Mutating a minibinder against a Marseilleviridae MORN repeat protein

The target is a MORN repeat-containing protein from Marseilleviridae.

Target sequence: MQSTKTLLPDQGDGKIRHQKVKRWKEWDFMGRVRHHKKVERFCDGKRHGNSDVFINGKIDSSTQYVDGEMHGTERVWFESGRLSMVTHYFKGKCHGVHKTFHEDGTIAWETRYVQDKPFDDERFWGLEEGKSSKKQSER

Starting minibinder: MTEKQKKNLLEQMKEELPEFVSSSELEKLIELVKEENFDKKKVIEEAQKIGNPRALKVIRRLL

Modelled complex:
Amino acid sequence: MQSTKTLLPDQGDGKIRHQKVKRWKEWDFMGRVRHHKKVERFCDGKRHGNSDVFINGKIDSSTQYVDGEMHGTERVWFESGRLSMVTHYFKGKCHGVHKTFHEDGTIAWETRYVQDKPFDDERFWGLEEGKSSKKQSER
Amino acid sequence: MTEKQKKNLLEQMKEELPEFVSSSELEKLIELVKEENFDKKKVIEEAQKIGNPRALKVIRRLL
């Protein structure tokens, strides 16, 4: 594994930002090599901003951090570059909408989390008679 | 899929998944990989039912 650390530009708030780039190889079950690159961003020594993973030069995943914890959105892409999965986090735990997609961009799976646990949406059905769903929205 | 490829996949699953899934959930995923007529779509669908996005991310990467 190769690892490098680089200071990032000052944003005028007195905070020290840097990034770390790590590179390593893994082999998939077919025996093909996968060259990984991970770019992690830090503010005052804690993960802050996007943490990105590239496989063979293509974006594989991007995870938002705030003050050292996963917070915001994590995205995962197919090898084609199309969006494969979106997960929302709040202070390190899955919280909010989780979606997976087919290669054609249609939703394959959707659920909601509250503090890392799947949340049954039954409590909202009474507000929209017939339990209508608007999950067909594109991203 | 060759026997070597299947063995490598199973070893990777056993190494990475226990942090995110139960032993019974892992056994079920392993059984699907061991099926003579292996279907990665079926493995991914079962992983979605587990309801752990971290596990699903690992499984999608391994397959």

Nothing here was measured: all structures and effects on binding are computational predictions.

The first step combines Q12V, R61L and L63Y, and computed binding goes down sharply. In the starting binder, Gln12 hydrogen-bonds to the backbone of target Trp27, Arg61 forms a salt bridge with target Glu26, and Leu63 grazes target Phe29. The variant has no reliable pose, so its contacts are unknown, but valine and leucine cannot make those polar side-chain interactions. The starting design remains the running best.

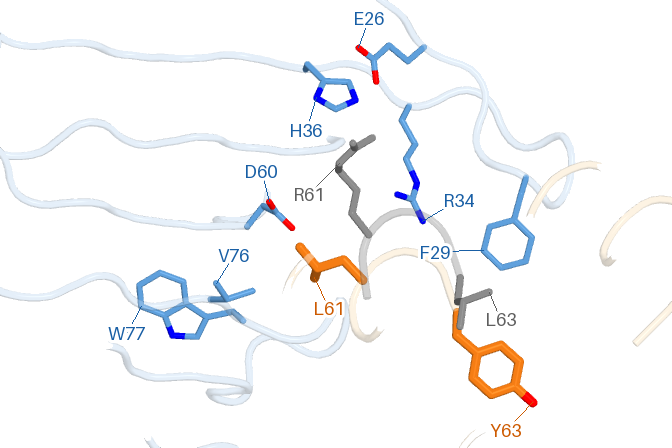
R61L and L63Y near target Glu26, Phe29, Arg34 and Asp60, with old side chains gray, new ones orange and target residues blue. The close-ups each come from a single predicted structure, whose polar contacts are dashed; only those that persist from model to model count as bonds in the text.

With Q5E and V33L, computed binding is essentially unchanged. In the binder's first helix, Glu5 rests against target Phe29 and Met30 just as the similarly shaped glutamine does. Binder position 33, in the second helix, makes no lasting target contact with either residue. Neither mutation is kept.

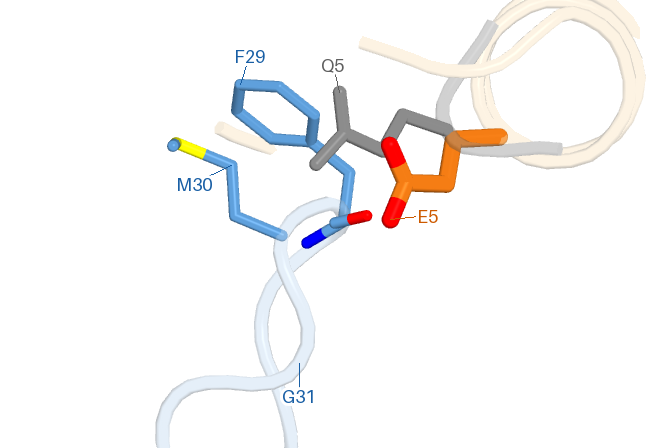
Q5E beside target Phe29 and Met30.

P53V, K57E and L63P together are predicted to destabilize the complex. In the binder's fourth helix, Pro53 nestles among target Thr87, Cys94, His98 and Tyr113, while Lys57 lies along target Val76 and Met85 and pairs with Glu74. The variant cannot be placed with confidence, but putting a glutamate opposite that acid plausibly turns attraction into repulsion.

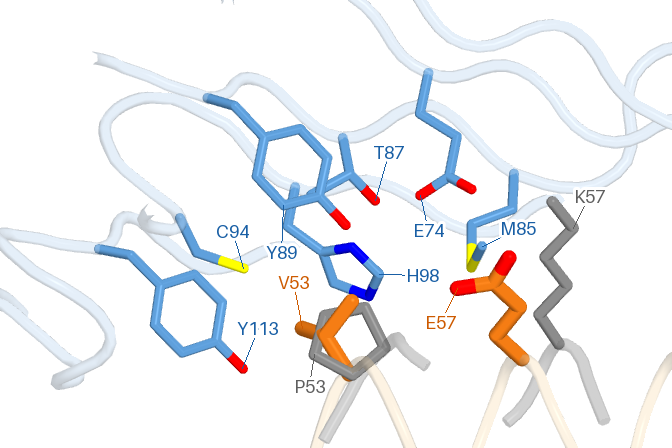
P53V and K57E with target Glu74, Met85, His98 and Tyr113.

A variant carrying Q5Y, L9M and R54L is predicted to bind more weakly. Binder Gln5 and Leu9 originally both meet target Phe29, and binder Arg54, in the fourth helix, brushes target Met70 and Tyr89. A bulky ring and a flexible methionine may fit Phe29 less well, though there is no dependable pose to confirm this.

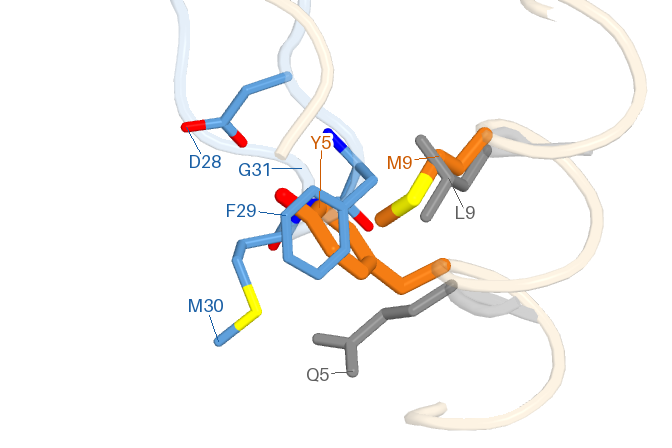
Q5Y and L9M near target Phe29 and Met30, with the variant overlaid on the earlier pose.

Pairing Q5E with R54N is computed to be unfavorable. Q5E is tolerated alongside V33L, so suspicion falls on shortening binder Arg54 and removing its charge. However, that arginine's faint contacts do not explain the loss, and the variant's placement is uncertain.

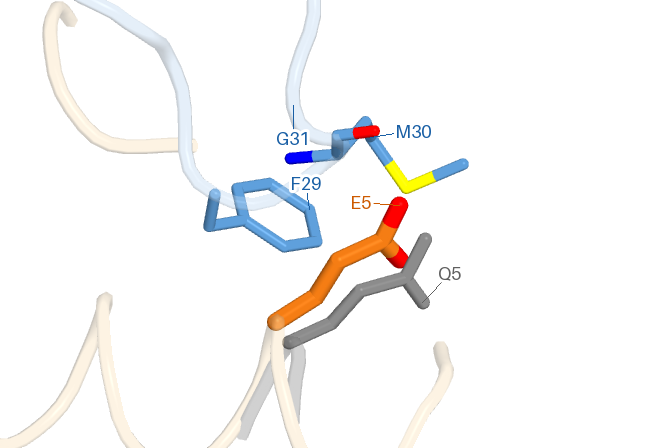
Q5E by target Phe29 and Met30, with the variant superimposed on the earlier pose.

The next step brings L56F, K57S and L62F, all in the fourth helix, and computed binding goes down. Beforehand, binder Leu56 leans on target Met85, and binder Leu62 just reaches target Phe29. No trustworthy pose emerges. Serine lacks the length and charge to replace lysine opposite target Glu74, and the two new rings may also be hard to accommodate.

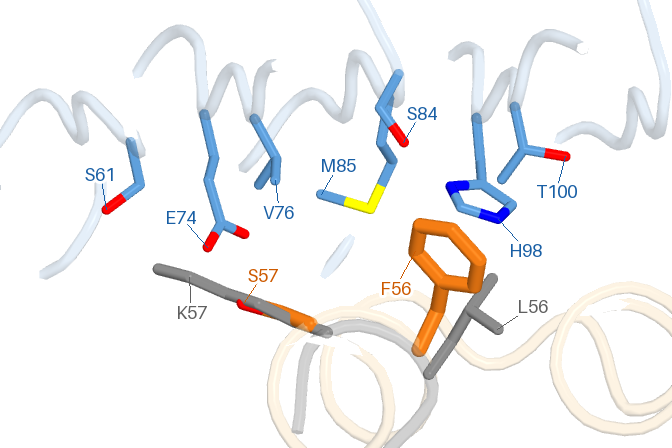
K57S and L56F near target Glu74, Val76 and Met85.

With P53S, R54M and K57H, the design is predicted to bind much more weakly. Its new contacts cannot be established. Serine offers less nonpolar surface than proline to the patch around target Tyr113, and histidine, mostly neutral, is probably a poor substitute for lysine beside target Glu74.

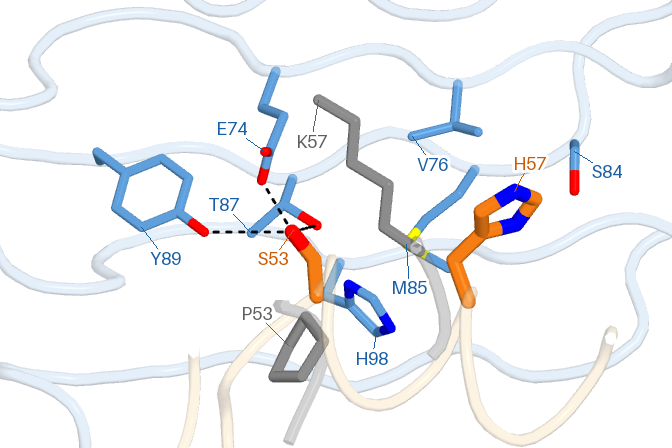
P53S and K57H with target Glu74, Met85, Thr87 and His98.

Q5F, L56Q and L63A are jointly computed to be unfavorable. They put a ring where binder Gln5 meets target Phe29, a polar amide where binder Leu56 meets target Met85, and a smaller residue at the binder's tail. Poorer hydrophobic contact with Met85 is one possible cause, but the pose is unresolved.

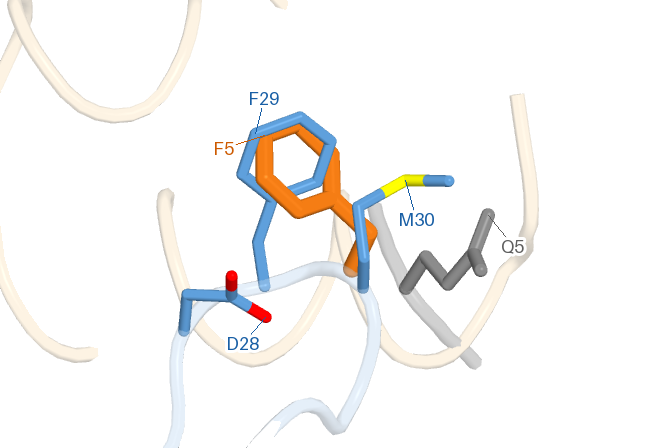
Q5F near target Phe29 and Met30, with the variant set onto the earlier pose.

Combining R54F with K57A is predicted to destabilize the complex greatly. The model settles on no clear arrangement, but alanine could neither pair with target Glu74 nor cover target Val76 and Met85 as lysine does. Every replacement of binder Lys57 so far accompanies a loss, although always alongside other mutations.

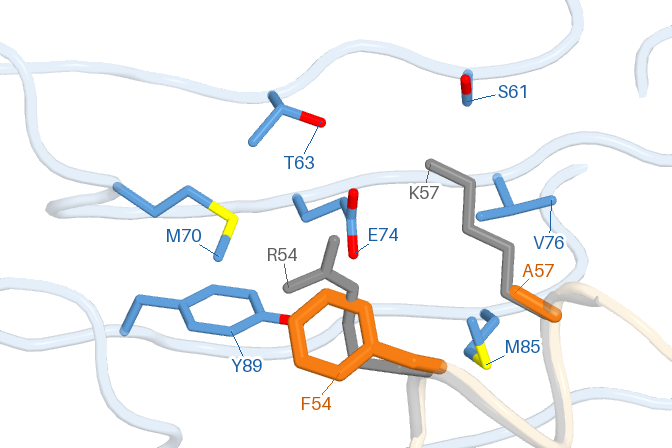
R54F and K57A near target Met70, Glu74 and Tyr89, with the variant overlaid on the earlier pose.

When Q5E is joined by E16K, computed binding goes up. Binder Glu5 keeps the contacts with target Phe29 and Met30. Further along the first helix, Glu16 has no steady partner, whereas Lys16 forms a salt bridge with target Glu26, and binder Arg61 switches from that acid to target Asp60. Engaging both acids may explain the gain, though E16K is not tested alone. This variant becomes the running best.

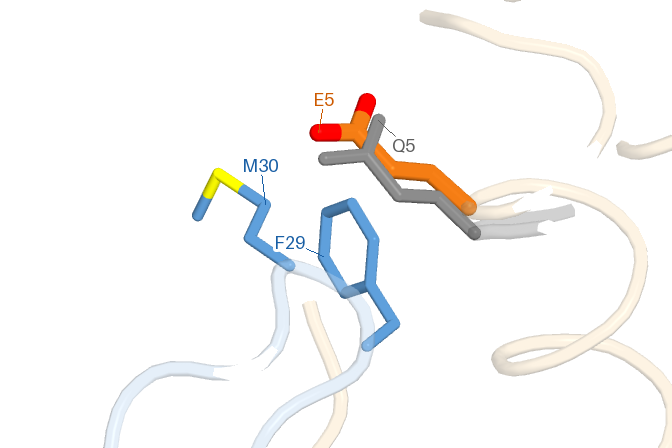
Q5E alongside target Phe29 and Met30.

Adding Q12L and K16Y leaves computed binding about where it is. Binder Leu12 trades the hydrogen bond to target Trp27 for contact with target Phe29, while binder Tyr16 only skims target Glu26. The new packing may offset the lost salt bridge, or neither may matter much. The pair is not carried forward.

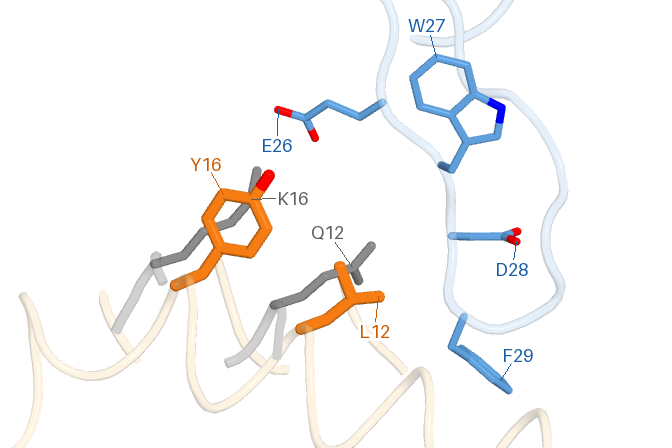
Q12L and K16Y with target Glu26, Trp27 and Phe29.

E5D and Q12S give a design predicted to bind more weakly. Binder Asp5 still touches target Phe29 but not Met30, and binder Ser12 loses the bond to target Trp27. Other contacts shift too: binder Phe38 meets Phe29 while binder Asn8 leaves it, and the salt bridge from binder Lys16 disappears. The shorter side chains seem to lack the reach this site needs.

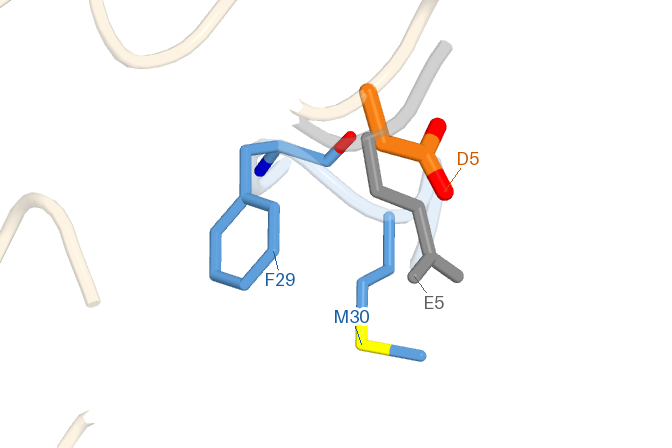
E5D next to target Phe29 and Met30.

The pair L56M and L63K is computed to be strongly unfavorable. In the running best, binder Leu56 sits against target Met85, and Leu63, at the binder's tail, makes only glancing contact with target Phe29. Methionine is more flexible than leucine, and lysine may bring an unwelcome charge near that nonpolar ring. With no reliable placement for the variant, the contacts cannot account for so large a loss.

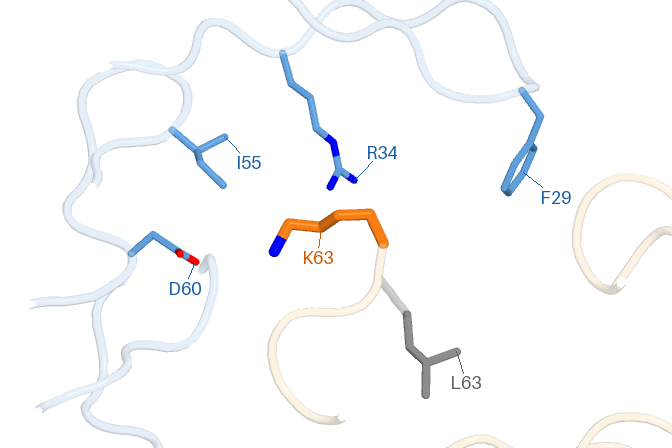
L63K near target Phe29, Arg34, Ile55 and Asp60.

Q48N with R60L is predicted to stabilize the complex. In the binder's third helix, Asn48 stays against target Trp109 but loses glutamine's hydrogen bond to target Thr100. In the fourth, Arg60 touches target Phe78 and hydrogen-bonds to target Ser84, whereas Leu60 merely grazes that serine. Binder Lys57 gains packing against target Glu74, but the contacts do not readily explain the improvement. Both mutations enter the running best.

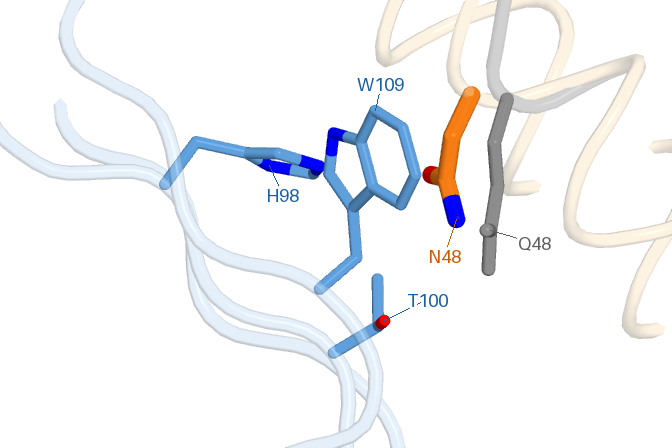
Q48N among target His98, Thr100 and Trp109.

With N8S, N48M and R54H, computed binding goes down. In the running best, binder Asn8 hydrogen-bonds to the backbone of target Phe29, and binder Arg54 now bonds to the backbone of target Gly92 and pairs with target Asp116. Ser8 and His54 offer only packing, against target Phe29 and Tyr89 respectively. Binder Met48 contacts target Thr100 instead of Trp109, and binder Gln12 loses its hydrogen bond. The combined loss of polar interactions is a plausible cause.

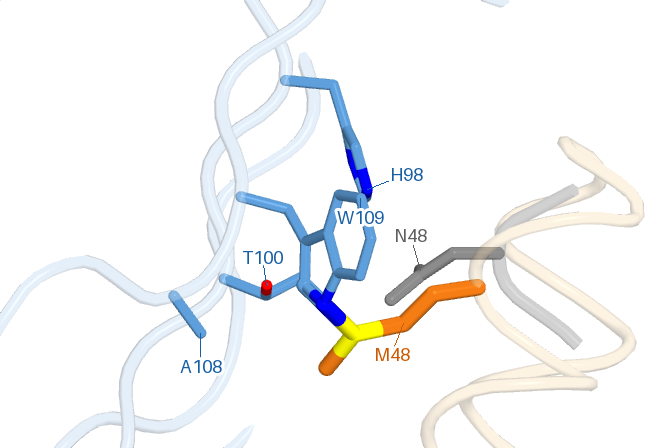
N48M beside target His98, Thr100 and Trp109.

Q12L, L56V and L63V together are computed to be favorable. Binder Leu12 gives up the bond to target Trp27 and presents a wholly nonpolar side chain to target Phe29. Binder Val56 keeps contact with target Met85 but not Thr100, and binder Val63 remains at the fringe. The third helix also engages further, with Lys41 against target His102, Glu45 against target Trp109 and Asn48 hydrogen-bonded to target His98. The smaller valine at position 56 may let that helix settle closer, but no mutation is isolated. All three join the running best.

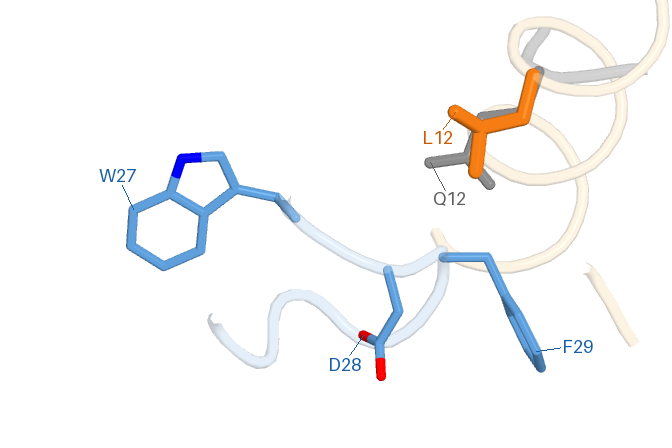
Q12L beside target Trp27, Asp28 and Phe29.

With L9W and G51F, computed binding goes down steeply. Binder Trp9 touches target Phe29 as leucine does. Gly51, in the loop before the binder's fourth helix, makes a backbone hydrogen bond to target Tyr113, which Phe51 hardly touches. The binder shifts, gaining salt bridges to target Glu103 and Asp104 but losing the contact of Val56 with target Met85 and of Glu45 with target Trp109. The loop may need glycine's small size and backbone freedom, though the tryptophan could contribute.

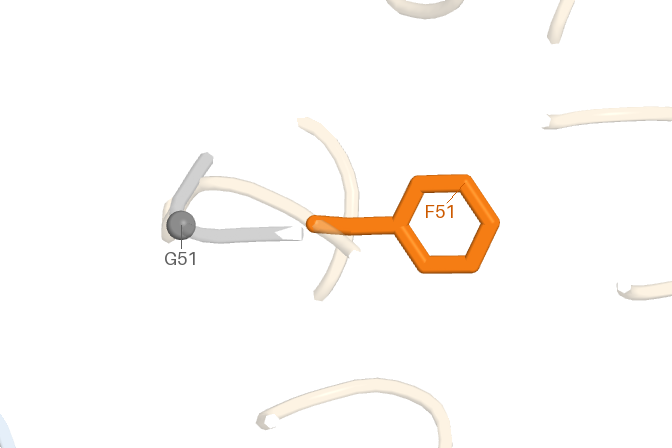
G51F, with the old binder overlaid on the new pose and no target residue near enough to draw.

The best design overall carries Q5E, Q12L, E16K, Q48N, L56V, R60L and L63V. It is predicted to bind far more tightly than the start, with a confidently modelled interface.

Final sequence: MTEKEKKNLLELMKEKLPEFVSSSELEKLIELVKEENFDKKKVIEEANKIGNPRAVKVILRLV

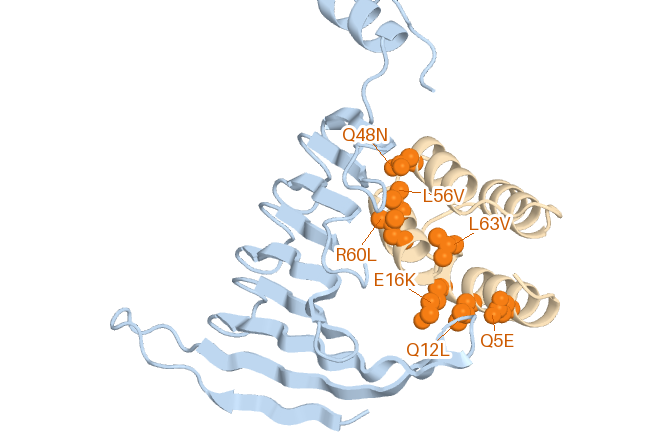
The final complex, with the target pale blue, the binder pale orange and the mutated side chains as orange spheres.

The predictions favor a binder whose first helix surrounds target Phe29, using leucines at positions 9 and 12, a hydrogen-bonding Asn8, and glutamate or glutamine at position 5 to reach target Met30 as well. They favor positive side chains opposite the target's acids: binder Lys16 for Glu26, Lys57 for Glu74 and Arg61 for Asp60. Across the target's strands, compact residues fit well, with binder Asn48 at target His98, Thr100 and Trp109, binder Gly51 and Pro53 at target Tyr113, and nonpolar binder Val56 and Leu60 at target Met85.

The changes to avoid are inferred from combined mutations, so each carries some doubt. In the binder, the predictions disfavor replacing Pro53, Arg54 or Lys57, removing the charge at position 61, putting lysine at position 63, adding bulk at Gly51, and placing an aromatic ring or a shorter side chain at position 5.